Nanobody mutations against a betaproteobacterial DUF2007 domain-containing protein

Target sequence: MRRVYVATTPLDAYLLRDQLAHAGIDAKVFNEFARGALGDIPCDAAQPQLWVDDEDEARAESVVRDFATRRATAGSRSCRHCGEENPESFELCWNCGAGL

Starting nanobody (VHH) sequence: QVQLVESGGGSVQPGESLRLSCQASGRDSNLLRMAWYRQAPGKQRELVARIRIDGRTAYGDSAWGRFTISRDNTRNTVYLQMTSLNVEDTAVYYCNGIGLDLDYSGNARLYWGRGTQVTVSS

The site combined the target's helical residues L11, Y14 and L15 with its E84 and a loop spanning S89 to N95. In the binder, CDR1 L32 lay against target L11 and W94, CDR2 reached target Y14, E84, W94 and N95, and CDR3 covered target L15 and much of the loop. All structures and binding outcomes here were computed, not measured. Numbering is sequential along each chain, with no antibody scheme applied. Each design was compared with the parent sequence, meaning the best found up to that point.

Design 1. Predicted binding after L32S/R56L/G106Y deteriorated. In the parent, L32 had packed against target L11 and W94, R56 in CDR2 had grazed target F33, and G106 in CDR3 had made a backbone hydrogen bond to target S89. The mutant had no reliable pose. Losing leucine's hydrophobic surface was one plausible cause, but the three mutations could not be separated.

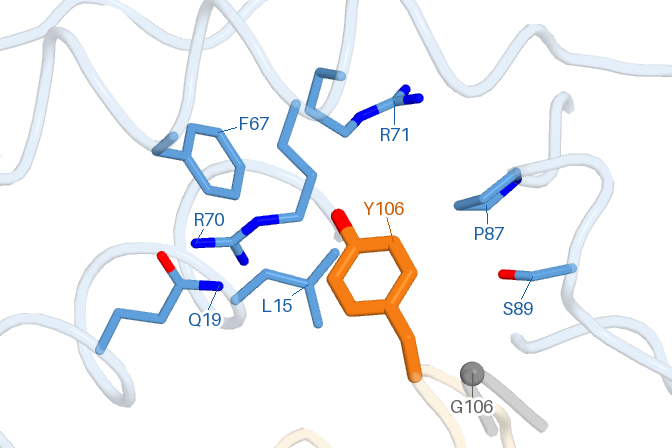
G106Y near target L15, Q19, P87 and S89, with the old side chain in gray, the new one in orange and target residues in blue. Here and below, any dashes link polar atoms that lie close in one sampled model; the description keeps to bonds found in a majority of the models.

Design 2. Grafting R56E/G106V onto the parent sequence improved its predicted grip on the target. V106 kept the backbone hydrogen bond to target S89, while E56 made no lasting contact. Elsewhere, binder R33 gained a hydrogen bond to the backbone of target N95. Valine may have steadied CDR3, being less flexible than glycine, though the contacts did not single out either mutation. Both were carried forward.

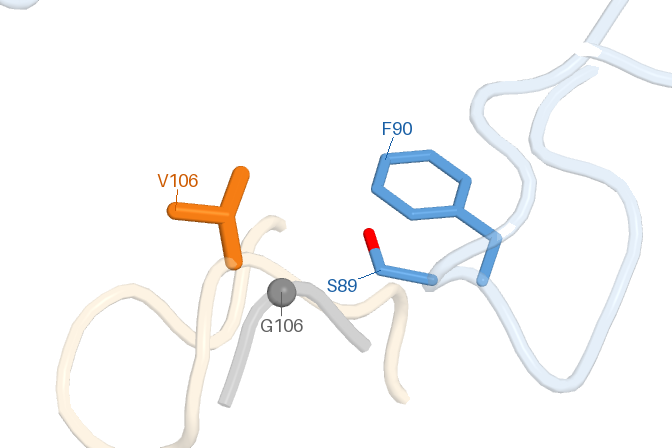
G106V beside target S89 and F90.

Design 3. Introducing D54E/L110F sharply decreased the predicted affinity, and no dependable pose emerged. Both original residues had been marginal contacts, D54 in CDR2 brushing target P10, Y14 and N31, and L110 in CDR3 brushing target L92. Both replacements were larger, but such light contacts did not explain the loss or show which mutation caused it.

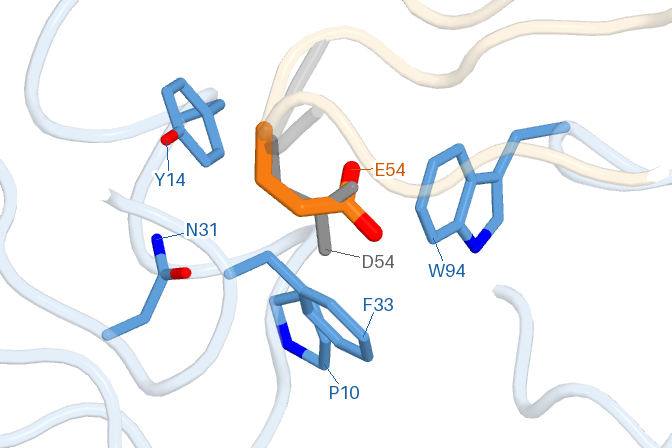
D54E laid onto the parent's pose, near target P10, Y14, N31, F33 and W94.

Design 4. In terms of predicted binding, D54S was a large step backward from the parent sequence. The model could no longer place the binder with confidence. Aspartate had only skimmed target P10, Y14 and N31, so its charge or its influence on the shape of CDR2 may have mattered more than those contacts suggested.

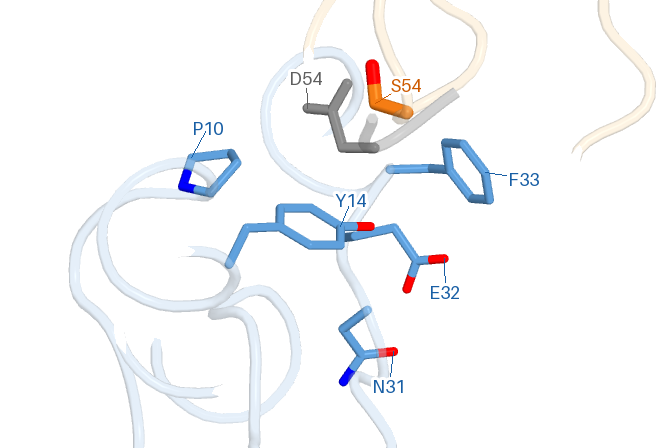
D54S near target P10, Y14, N31, E32 and F33.

Design 5. Modelled binding after L32T/E56N deteriorated severely, leaving the pose uncertain. E56 had held no stable contact, whereas L32 had rested on target L11 and W94. Threonine is shorter and more polar than leucine and would probably cover that hydrophobic pair poorly. As in design 1, however, position 56 had changed too, so L32T was only the likelier culprit.

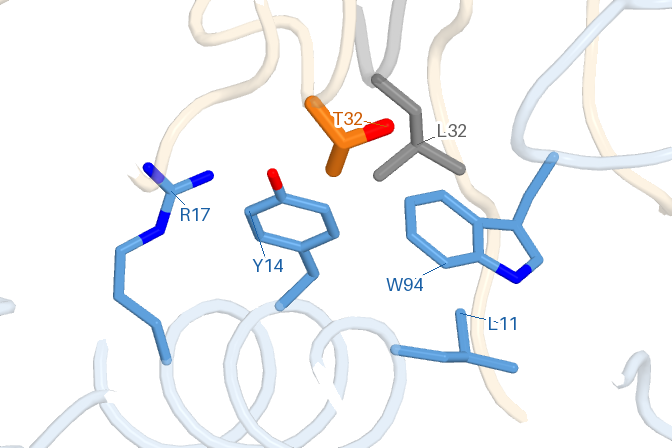
L32T near target L11, Y14, R17 and W94.

Design 6. Adding E56R/I98V/N107Q to the parent sequence loosened its predicted grip. Position 56 stayed without a steady partner. In CDR3, the smaller V98 kept target W94 but lost L92. N107 had packed on target F90 and E91 and hydrogen-bonded to the E91 backbone, whereas Q107 merely grazed target S89 and F90. Binder R33 gained a hydrogen bond to the backbone of target C96, but the thinner CDR3 contact apparently outweighed it in this combination.

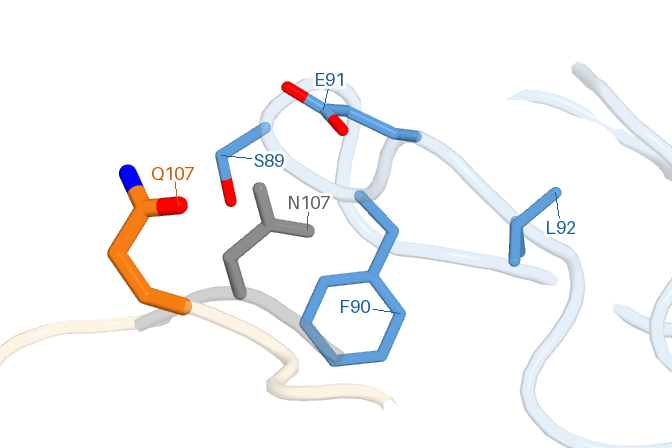
N107Q beside target S89, F90, E91 and L92.

Design 7. Introducing R52T greatly decreased the predicted affinity and left no trustworthy pose. R52 in CDR2 had formed a salt bridge with target E84, packed against W94 and hydrogen-bonded to N95. Threonine has neither the reach nor the positive charge to do the same. Because the mutation was made alone, it pointed to this arginine as an anchor.

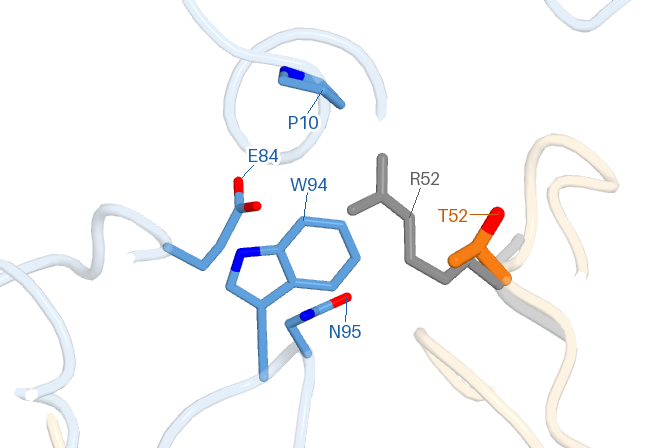
R52T laid onto the parent's pose, near target P10, E84, W94 and N95.

Design 8. For predicted binding, L102Y was an improvement over the parent sequence. L102 in CDR3 had only just reached target D18 and H22. Tyrosine packed against both and formed a hydrogen bond to D18. A broad ring tipped with a hydroxyl probably suited this polar patch better than a purely aliphatic side chain. Y102 was retained.

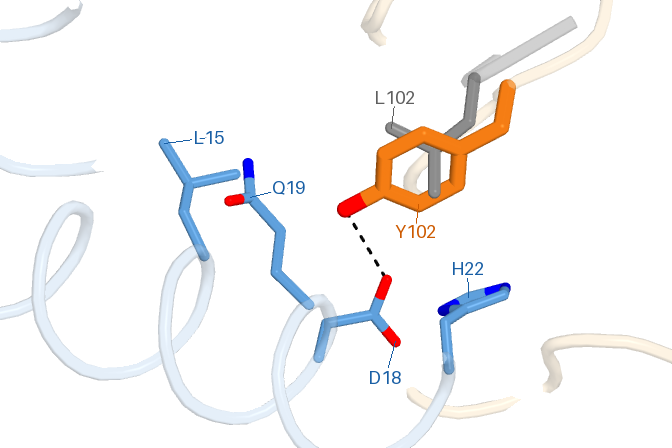
L102Y beside target L15, D18, Q19 and H22.

Design 9. Computed binding after D54E/N107Q improved. D54 had been lightly touching target P10 and N31, and the longer E54 packed on target P10, A46 and P48. Q107 kept the packing on target F90 and the hydrogen bond to the E91 backbone, and added one to the S89 backbone. Binder L32 gained packing on target P10 and Y14, and binder I53 on P10. In exchange, R50 lost its hydrogen bond to target N95, I98 its packing on target L92, and L100 its packing on target D18. Each mutation had appeared in a losing combination (designs 3 and 6), so their effects seemed to depend on the surrounding sequence. The pair entered the parent together.

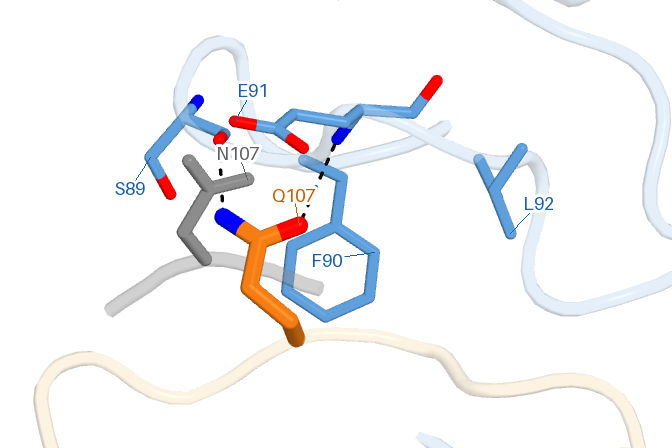
N107Q against target S89, F90, E91 and L92.

Design 10. Grafting E56R onto the parent sequence left its predicted grip essentially unchanged. Neither residue held a lasting target contact, which probably explained why a charge reversal mattered so little. In hindsight, this suggested that G106V had contributed more than R56E to design 2. The parent kept E56.

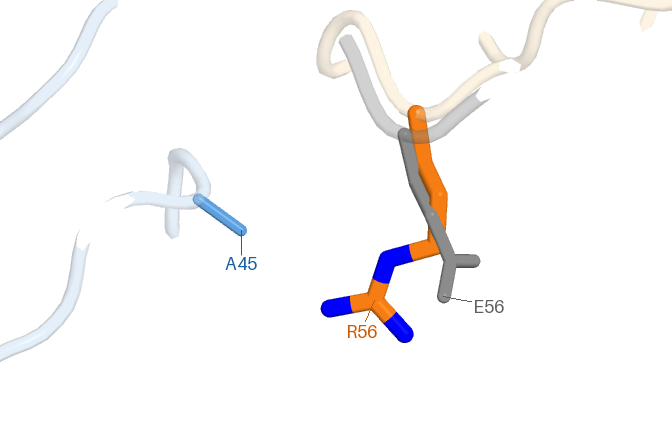
E56R near target A45.

Design 11. Introducing E56R/L100I lowered the predicted affinity. R56 again found no stable partner. L100 in CDR3 had packed on target L11 and F90, while I100 lay against target L11, Y14 and L15, giving up F90. Binder Y102 gained packing on target L15 and recovered its hydrogen bond to D18, which had lapsed in the parent. In CDR2, I53 lost target N31, and E54 traded target P10 and A46 for N31. Given design 10, the isoleucine was the likelier cause.

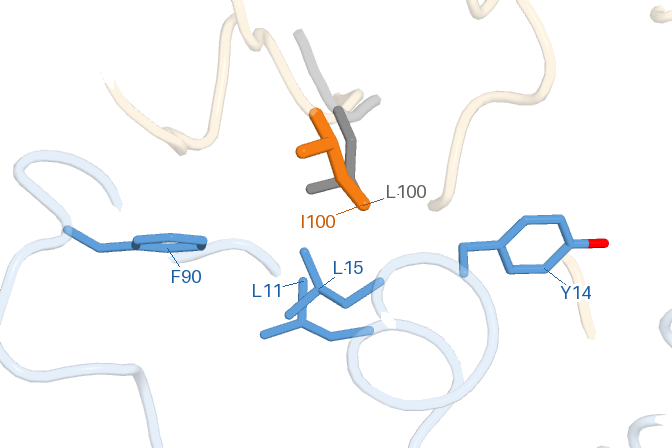
L100I among target L11, Y14, L15 and F90.

Design 12. In terms of predicted binding, L100I alone was a step backward. I100 kept target L11 and F90 and added L15, and binder Y102 made the same gains as in design 11. However, binder L32 lost target P10, and I53 lost target P10 and N31. Isoleucine branches closer to the backbone than leucine, and in this parent it may have nudged the binder, favoring CDR3 at the expense of the other loops.

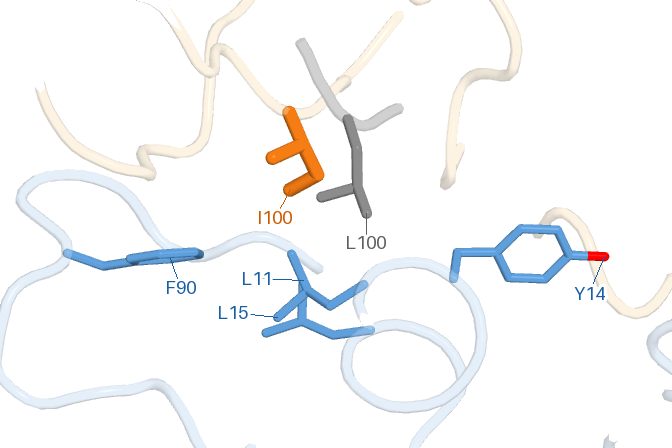
L100I, made alone, among target L11, Y14, L15 and F90.

Design 13. Predicted binding after R50H/R52S/L110Y deteriorated steeply, with no credible pose. R50 in CDR2 had been at the fringe of target N95, and L110 had packed on target L92 and G97. R52 had still been engaging target E84, W94 and N95. Losing that arginine could have accounted for the result, as in design 7, so little could be inferred about the other two mutations.

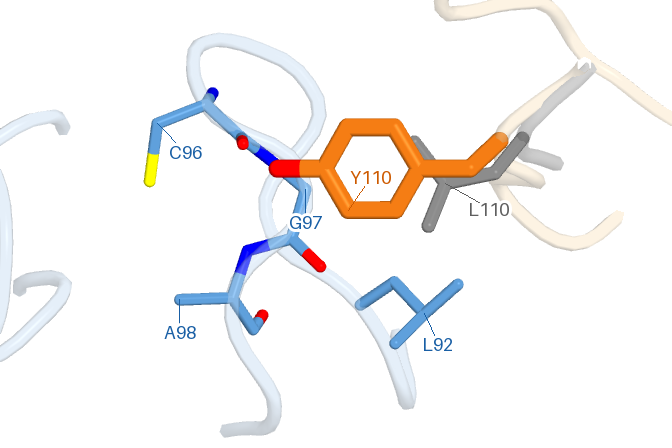
L110Y laid onto the parent's pose, near target L92, C96, G97 and A98.

Design 14. Adding N30D/R33S/I98V to the parent sequence tightened its predicted grip. In CDR1, D30 kept the asparagine's packing on target Y14 and added a salt bridge with target R17. S33 preserved the hydrogen bond to the target N95 backbone and packed on N95 instead of C96. V98 kept target W94 but released C96. Binder R50 now packed on target C96 and hydrogen-bonded to the N95 backbone, perhaps using room left by the smaller side chains. R52 lost its hydrogen bond to target N95, and L110 its packing on target L92. The new charge pair was an attractive explanation, but no mutation was isolated. All three were carried forward.

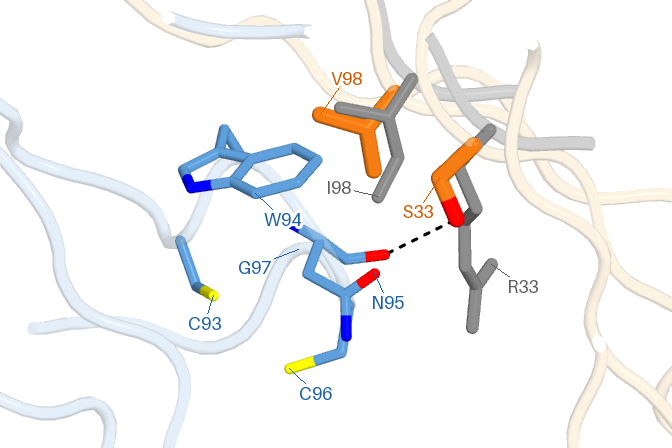
I98V and R33S beside target C93, W94, N95, C96 and G97.

Design 15. Introducing L32W greatly decreased the predicted affinity. Leucine had nestled among target P10, L11, Y14 and W94, whereas tryptophan kept only Y14 and W94, and the pose shifted. Binder I53 lost target P10 and N31, and E54 also lost P10, although L100 gained target L15. The indole was probably too bulky for this hollow and displaced CDR2 from its contacts.

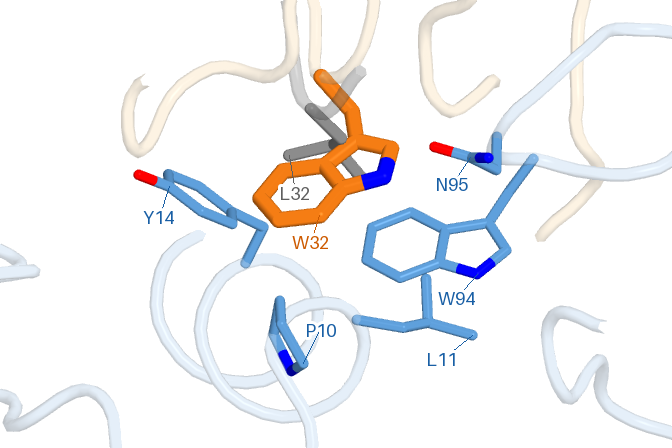
L32W among target P10, L11, Y14, W94 and N95.

Design 16. For predicted binding, R50Q/E54F/V98Y was a major step backward, and the pose became unreliable. R50 had engaged target N95 and C96, E54 had packed on target P10, A46 and P48, and V98 had rested on target W94. The mutations removed two charges and put aromatic rings into already occupied spaces. Crowding or lost polar contacts could have been responsible, with no way to apportion the blame.

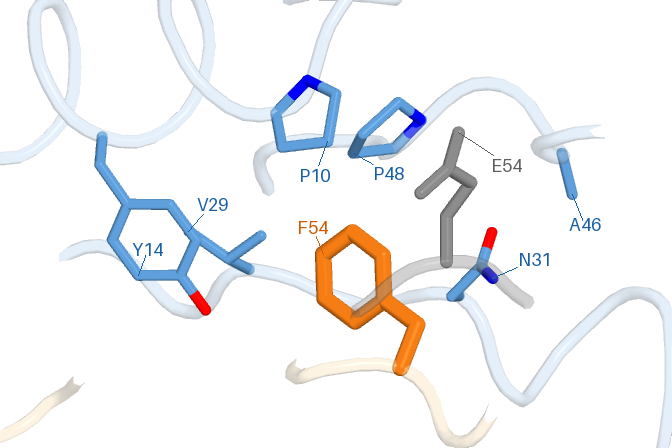
E54F near target P10, Y14, N31, A46 and P48.

Design 17. Modelled binding after L100I, now in the design 14 background, remained comparable. L100 had packed on target L11, Y14 and F90, and I100 kept L11 and F90. Binder Y102 picked up target Y14, while V106 lost target L15. The CDR1 and CDR2 contacts survived this time, which may explain why the penalty of design 12 did not recur. The parent kept leucine.

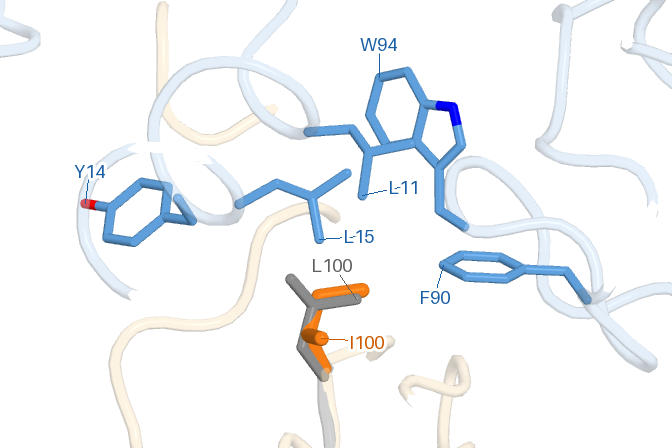
L100I near target L11, Y14, L15, F90 and W94.

The best overall was design 14, which carried N30D/R33S/D54E/R56E/I98V/L102Y/G106V/N107Q. It was predicted to bind far better than the starting nanobody, and its interface was modelled with confidence.

Final sequence: QVQLVESGGGSVQPGESLRLSCQASGRDSDLLSMAWYRQAPGKQRELVARIRIEGETAYGDSAWGRFTISRDNTRNTVYLQMTSLNVEDTAVYYCNGVGLDYDYSVQARLYWGRGTQVTVSS

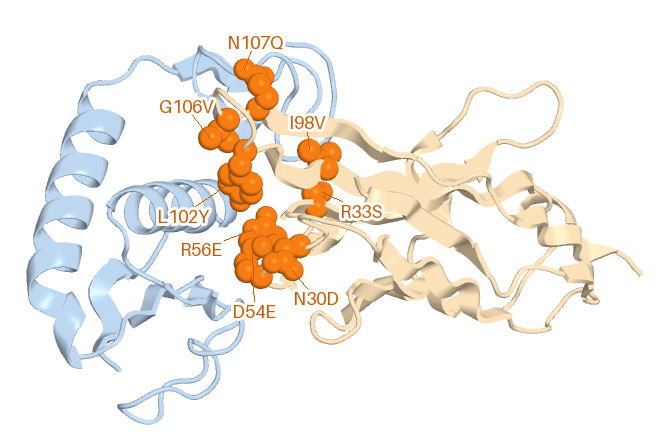
The final complex, with the target in pale blue, the binder in pale orange and side chains that differ from the start as orange spheres.

The predictions favored a binder that covered the target's hydrophobic patch with aliphatic side chains of moderate size. Leucine at binder position 32 fitted among target P10, L11, Y14 and W94, with I53 alongside on target P10, Y14 and N31. In CDR3, V98, L100, V106 and A108 together covered target L11, Y14, L15, F90, L92 and W94.

Around that core, the models favored complementary polar groups. The best supported by single mutations were arginine at binder position 52, paired with target E84, and tyrosine at 102, against target D18, although its hydrogen bond came and went. Others arrived in combinations: D30 facing target R17, E54 reaching target P10, A46 and P48, and Q107 hydrogen-bonding to the backbone of target S89 and E91. S33 and R50 held the backbone of target N95, while position 56 accepted either charge.

The predictions argued against shortening R52, putting serine at 54 or putting tryptophan at 32. Small polar residues at 32 and aromatics at 54, 98, 106 or 110 also fared badly, but only alongside other mutations, so those warnings were less certain. Isoleucine at 100 at best matched leucine, and extra contacts in one loop did not pay when they came with the loss of packing on target P10.